Substitutions in a nanobody against a Comamonadaceae SH3b domain-containing protein

The target is an SH3b domain-containing protein from Comamonadaceae: MMFARSLRLSTPRLVLMLLLMLATVSTAWAREMVSAARDGTTLRAGPGTKHEARWQVDKGYPLEVLRRQGGWLQVRDFEGDRSWVARSVTNRTPHVVSTAGRLNIRASAAPRARILAVAEYGEVLRVLGSQGDWLKVRSSHGRVGWVSKRLTWGR

The starting nanobody, numbered sequentially along its chain, is: QVQLVESGGGLVQAGGSLRLSCAASGFTFSISRMHWYRQAPGKEREWVAAIRARSGKAHYADSVKGRFTISRDNAKNTVYLQMNSLKPEDTAVYYCNVKAASNGGSWRPYWGQGTQVTVSS

Predicted starting complex, target first:
Amino acid sequence: MMFARSLRLSTPRLVLMLLLMLATVSTAWAREMVSAARDGTTLRAGPGTKHEARWQVDKGYPLEVLRRQGGWLQVRDFEGDRSWVARSVTNRTPHVVSTAGRLNIRASAAPRARILAVAEYGEVLRVLGSQGDWLKVRSSHGRVGWVSKRLTWGR
Amino acid sequence: QVQLVESGGGLVQAGGSLRLSCAASGFTFSISRMHWYRQAPGKEREWVAAIRARSGKAHYADSVKGRFTISRDNAKNTVYLQMNSLKPEDTAVYYCNVKAASNGGSWRPYWGQGTQVTVSS
């Protein structure tokens, strides 16, 4: 690995630079997630209540934080739309949305387990836990069960 | 009061087309995500399509992708479903749906009465 114009770094400095590079790469791809704290949370065109409302979302709606500006977050949702939300109406309780038109909520973390309920496209599910490729969730109708991770977005 | 009124259903031969409309009132349509659902006799209700409020970005169930187009007119508070290349398995009651809060009301889903679509072979 080559660092700057000097190739003669001491071993401790080389390890530090590798750790910083690994940390930088990790943070460049890491997602920071928040969830809407209440039903009807408003997503806006800009950072402030003076900015036009674009959309309202369910409690728990998962949002990826892109940047911060004062008390406001620029966010992206599961469909790639960018908007702004007041930080005070978000929290860190983990949620996902169904990216499938029909998302089976199953009795156990297995592809052939009995189907308890079906979540719809864009339905918000609270994450209760995970096991391998499965999430344990609570649906918007109170059903608890297991869904395939790859048919969801958020956390 | 939130009101959703579907229209445009009917009887059509396989391969034909229909355009459904859903007239909406009683909530802020311009910031609301709109959905179409359908329910065939003896089957569970099935999501068909959704459209975003501002961007107009649309999403479809796999069974209708490429054949159906959802659109909206925020000036008329109306959402549409253009259905092309219809098949007998598209036979169902089609429902418009929104989750919204009316003035002073709670955030909840609202459904229209539905419009029947029948596709003969």

All structures and binding effects here are computed predictions that still need testing at the bench.

The first mutant combines R54E in CDR2 with W107H in CDR3. Binder R54 forms a salt bridge with target E52 and lies against target R54, while W107 covers target D39, G40, Q56 and V57 and hydrogen-bonds to D58. Together, the changes sharply decrease predicted affinity. The mutant cannot be placed reliably on the target, so contacts offer no explanation, and the starting sequence remains the working design.

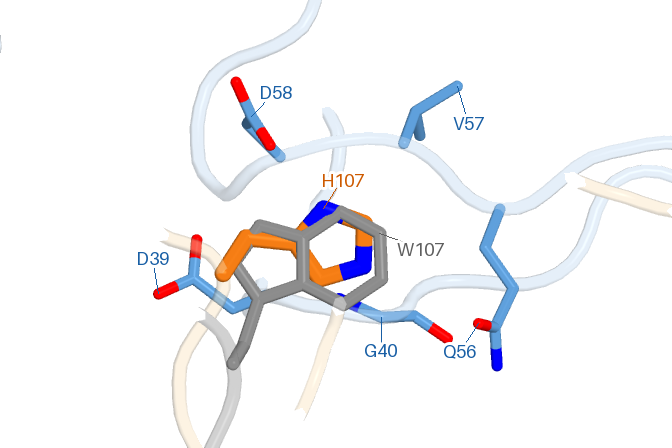
W107H beside target D39, G40 and Q56 to D58, with the old side chain gray, the new one orange and target residues blue. Dashes in these pictures mark polar contacts in a single prediction; the text goes by what most predictions agree on, which may be fewer bonds.

Next, R54D alone replaces that arginine beside target E52 and R54. My guess from the modelling is that it strengthens binding, so it enters the working design. The aspartate rests against target R54 and W55. Relieving repulsion between two arginines may outweigh the lost salt bridge; any similar benefit from glutamate could have been masked by W107H.

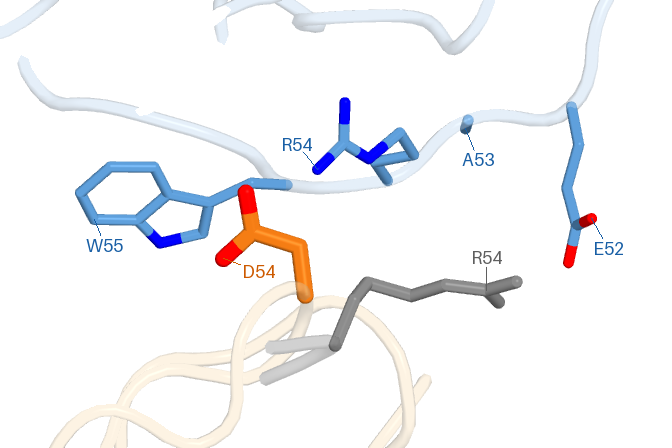
R54D with target E52, A53, R54 and W55.

I31V in CDR1 comes with R52S in CDR2. Binder I31 lies along target A53 to Q56, and R52 contacts target W55 while forming salt bridges with D77, E79 and D81. This mutant is expected to bind far less tightly than the working design. Valine preserves the isoleucine's contacts, but serine only grazes target D81, and binder K57 loses its bonds to target E79 and D81. Leaving that acidic cluster is the likely cost, even though binder R33 now reaches target D77.

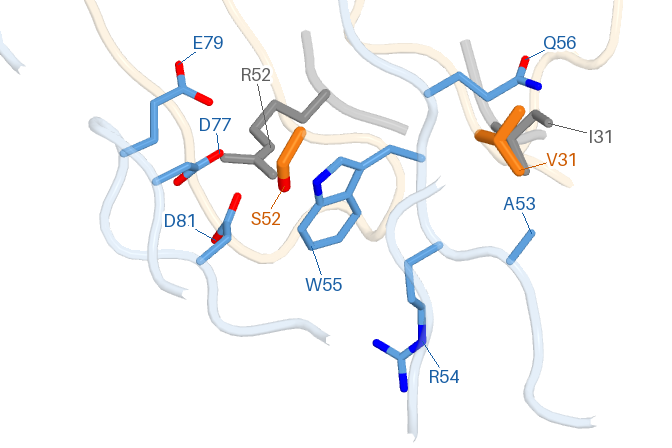
I31V and R52S with target A53 to Q56, D77, E79 and D81.

R33V changes a CDR1 residue that leans on target W55. The substitution greatly lowers computed affinity. Valine makes no lasting contact, and binder R52 stops packing against target D81, suggesting that position 33 needs a longer side chain to reach the surface.

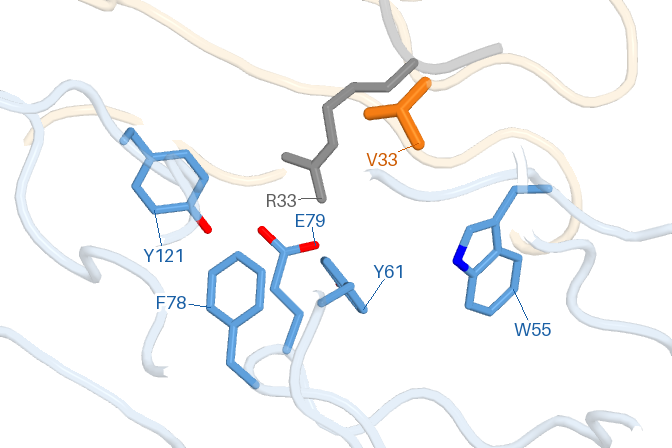
R33V near target W55, Y61 and E79.

A101F replaces a CDR3 alanine that has no consistent contact with the target. I read the prediction as leaving binding about unchanged, and the working design keeps alanine. The ring does meet target G40 and Q56, but apparently that extra contact adds little here.

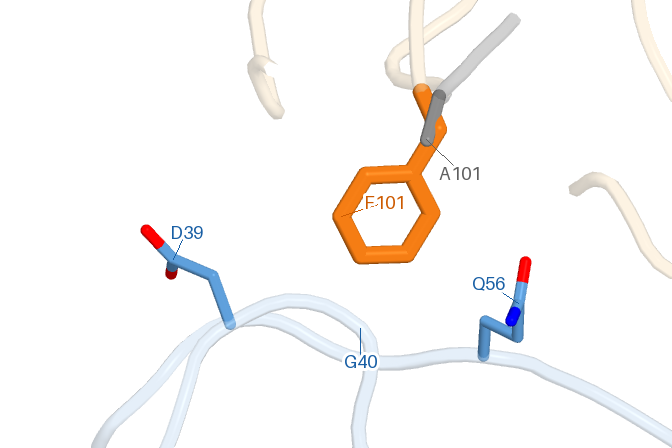
A101F with target D39, G40 and Q56.

A101F then appears alongside S30R and I31L in CDR1. Binder S30 only brushes target R54, I31 runs along target A53 to Q56, and A101 has no regular partner. The trio is predicted to bind more tightly than the working design, and all three are carried forward. R30 hydrogen-bonds to the backbone of target A53, L31 retains a backbone-to-backbone hydrogen bond with target Q56, and F101 sits on target D39 and G40. Firmer anchoring of CDR1 is plausible, though no single substitution can take the credit.

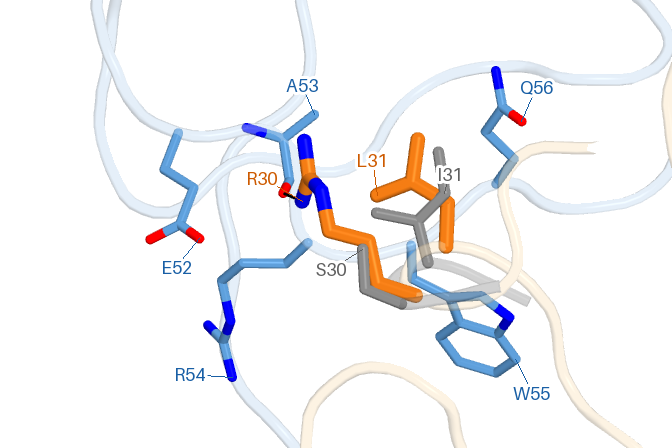
I31L and S30R along target E52 to Q56.

R52L and K99Y replace the arginine at the target's acidic cluster and a CDR3 lysine paired with target D58. These changes cut predicted affinity steeply. Leucine still touches target E79 and D81 but cannot form salt bridges, tyrosine finds no stable contact, and framework Y37 loses its hydrogen bond to target E120. Both acidic sites probably prefer a positive partner, although their contributions cannot be separated here.

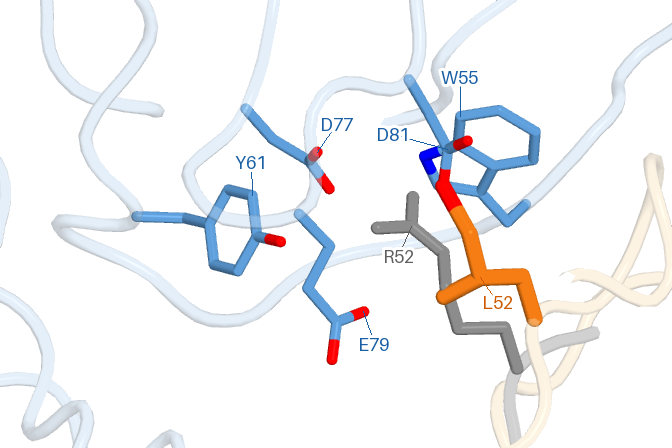
R52L among target W55, D77, E79 and D81.

L31N is paired with D54Y. Binder L31 contacts target A53, R54 and Q56, and D54 contacts target R54 and W55. Going by the calculation, I expect much weaker binding. Each new residue touches only target R54, and CDR1 loses its hydrogen bonds to the backbone of target A53 and Q56. The loops appear to sit less snugly along this strand, through either substitution or both.

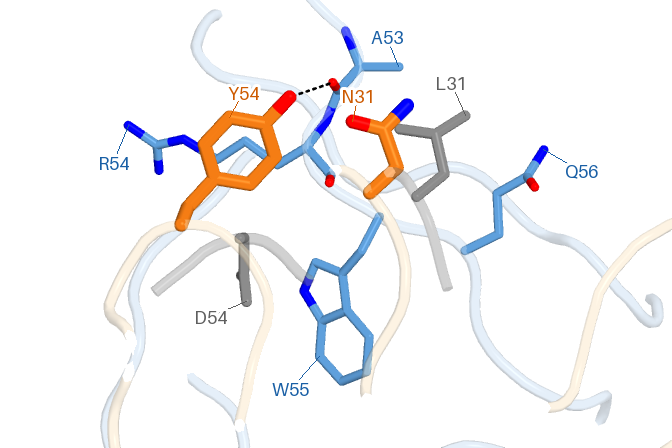
L31N and D54Y with target A53 to Q56.

R33K comes with A53P in CDR2. Binder R33 now lies on target W55 and pairs with target E79, while binder A53 skims target R54 and W55. The modelled mutant should bind more tightly than the working design, and it takes over that role. Lysine and proline both pack against target W55, though position 33 gives up its salt bridge. Proline may fill space beside the tryptophan and stiffen the loop, but this pair does not isolate its effect.

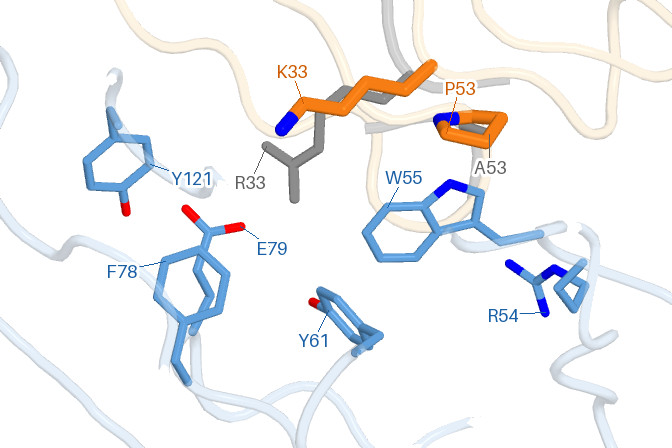
R33K and A53P near target R54, W55 and E79.

L31D and K33S alter the leucine along target A53 to Q56 and the lysine on target W55. Computed affinity falls a long way. Both new residues make only glancing contact, and the backbone bond to target Q56 disappears. New salt bridges elsewhere, including binder R30 to target E52, seem unable to make up for the lost packing.

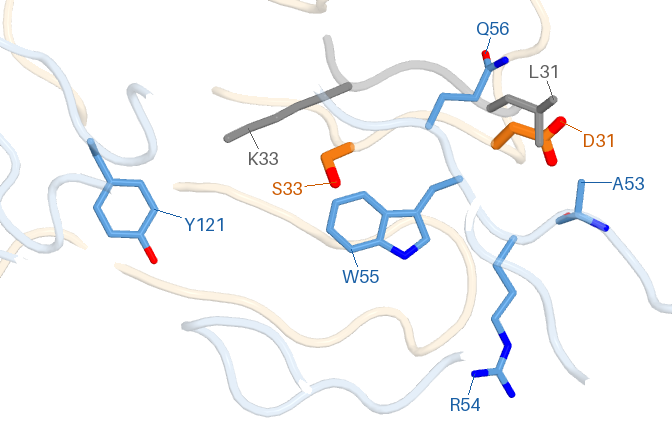
L31D and K33S with target A53 to Q56 and Y121.

R30S is combined with D54G. Binder R30 bonds to the backbone of target A53, while D54 lies against target R54 and W55, with a backbone hydrogen bond to the former. My expectation from the prediction is weaker binding. Serine and glycine merely brush target R54, so they are probably too small to maintain those contacts, and glycine may also loosen CDR2.

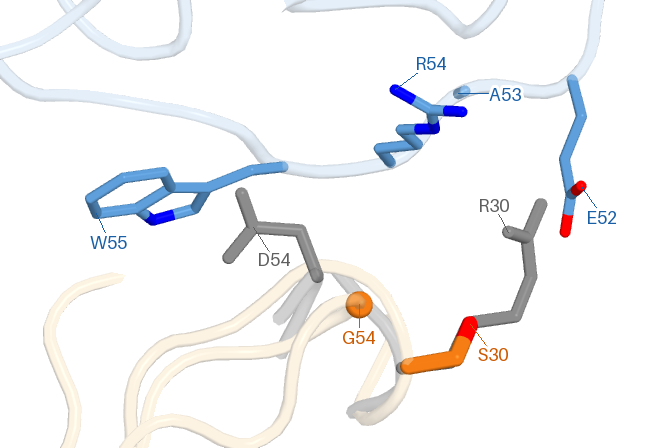
D54G and R30S beside target E52 to W55.

L31Y is tried with K57Y in CDR2. The leucine spans target A53 to Q56, and the lysine bonds to the backbone of target E79 and pairs with target D81. This mutant is predicted to hold the target far more loosely than the working design does. Y31 keeps target A53 and Q56 but loses R54 and W55, while Y57 simply rests on target E79. Poorer fit on the strand and lost charge pairing could both contribute.

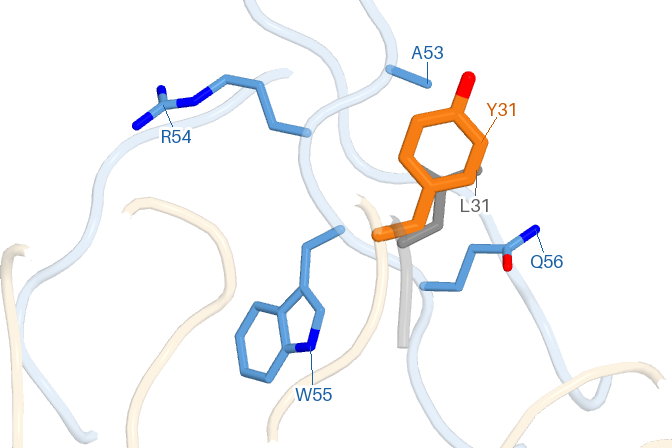
L31Y along target A53 to Q56.

D54I and F101T replace the aspartate on target R54 and W55 and the ring on target D39 and G40. The pair greatly decreases modelled affinity. Isoleucine retains only target R54, threonine has no persistent contact, and binder L31 no longer packs against target Q56. Since A101F alone made little difference earlier, I suspect position 54, but the background has changed since then.

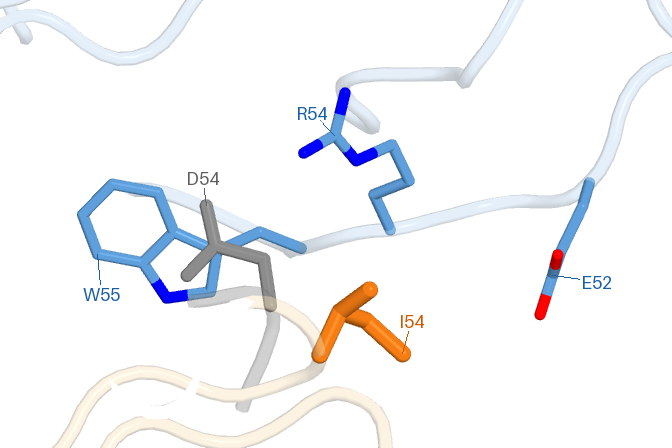
D54I with target E52, R54 and W55.

R52M alone changes the arginine that contacts target W55 and bridges to target D77, E79 and D81. I take the computed result to mean much weaker binding. Methionine preserves the packing against target W55 and D81 but makes no salt bridges. This is the clearest sign that the site needs arginine's charged tip as well as its length.

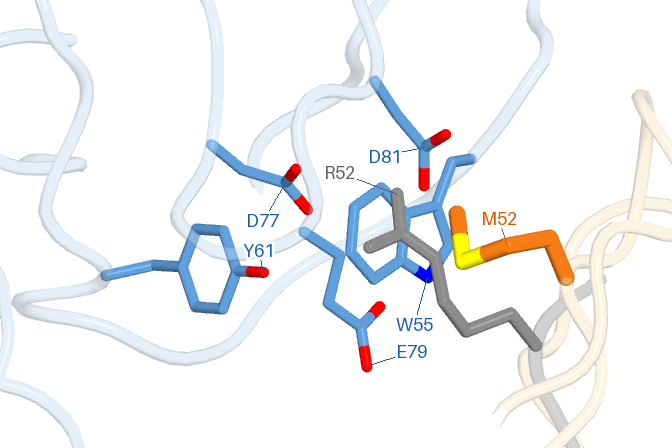
R52M among target W55, Y61, D77, E79 and D81.

K33R restores the original residue where lysine lies on target W55. The mutant is expected to bind about as tightly as the working design, which keeps lysine. Arginine maintains that contact and regains the salt bridge to target E79, so reach seems to matter more than that bridge. This also points to A53P as the likelier source of the earlier gain.

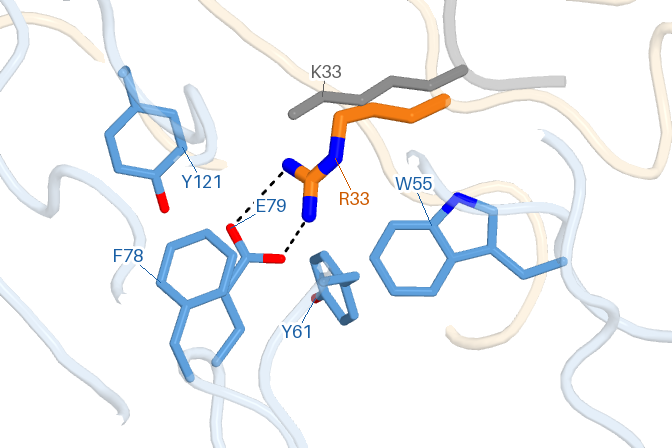
K33R near target W55, Y61 and E79.

L31Y and K99Y together replace the leucine along target A53 to Q56 and the lysine paired with target D58. The changes decrease predicted affinity. Y31 again misses target R54 and W55, and Y99 only grazes target D58 and H141. Binder R30 also trades its bond to the backbone of target A53 for a salt bridge with target E52. Reduced strand packing, the lost lysine charge, or both may be responsible.

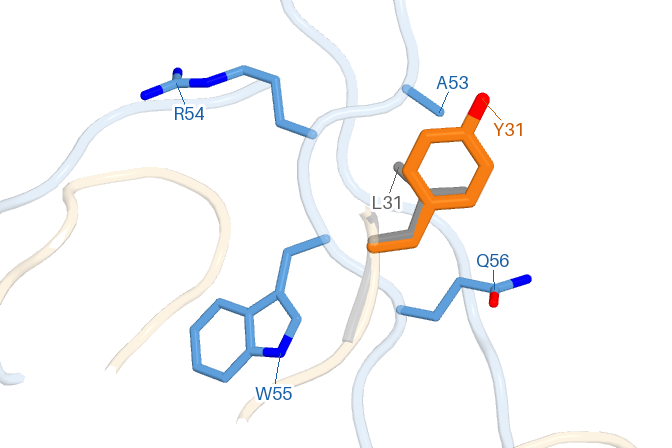
L31Y beside target A53, R54, W55 and Q56.

The best design overall carries S30R, I31L, R33K, A53P, R54D and A101F. It has a confidently modelled interface and is predicted to bind far better than the starting nanobody.

Its sequence is: QVQLVESGGGLVQAGGSLRLSCAASGFTFRLSKMHWYRQAPGKEREWVAAIRPDSGKAHYADSVKGRFTISRDNAKNTVYLQMNSLKPEDTAVYYCNVKAFSNGGSWRPYWGQGTQVTVSS

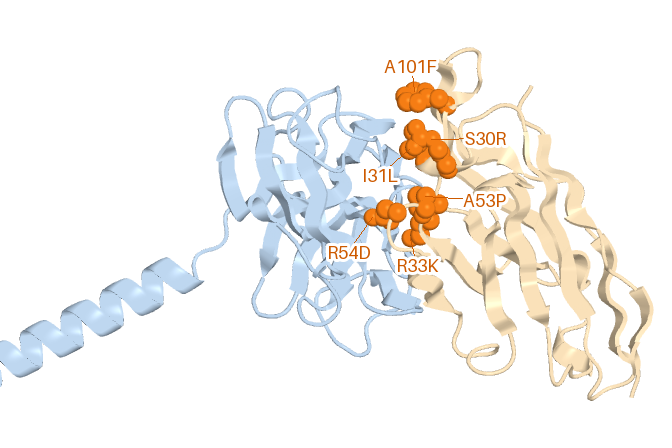
The final complex, with the target pale blue, the binder pale orange and side chains that differ from the start as orange spheres.

The predictions favor positive side chains facing this target's acidic patches. Binder R52 against target D77, E79 and D81 has the strongest support. K57 at target D81 and K99 at target D58 also look worth keeping, although they were only replaced in double mutants.

Along target A53 to Q56, the predictions favor close packing: an aliphatic residue such as leucine at binder position 31, a long lysine or arginine at 33, proline at 53 and aspartate at 54, with R30 bonding to the target backbone. Binder W107 covers the patch around target G40 and Q56, where F101 adds contact of uncertain value. Binder Y37, W47 and H59 meet the region around target E120 and Y121, but were never varied.

The changes to avoid, on these predictions, are neutral residues at binder position 52 and short ones at 33. With less certainty, because they come from combined substitutions, the same goes for polar or aromatic residues at 31, glycine or bulky neutral residues at 54, and tyrosine in place of K57 or K99.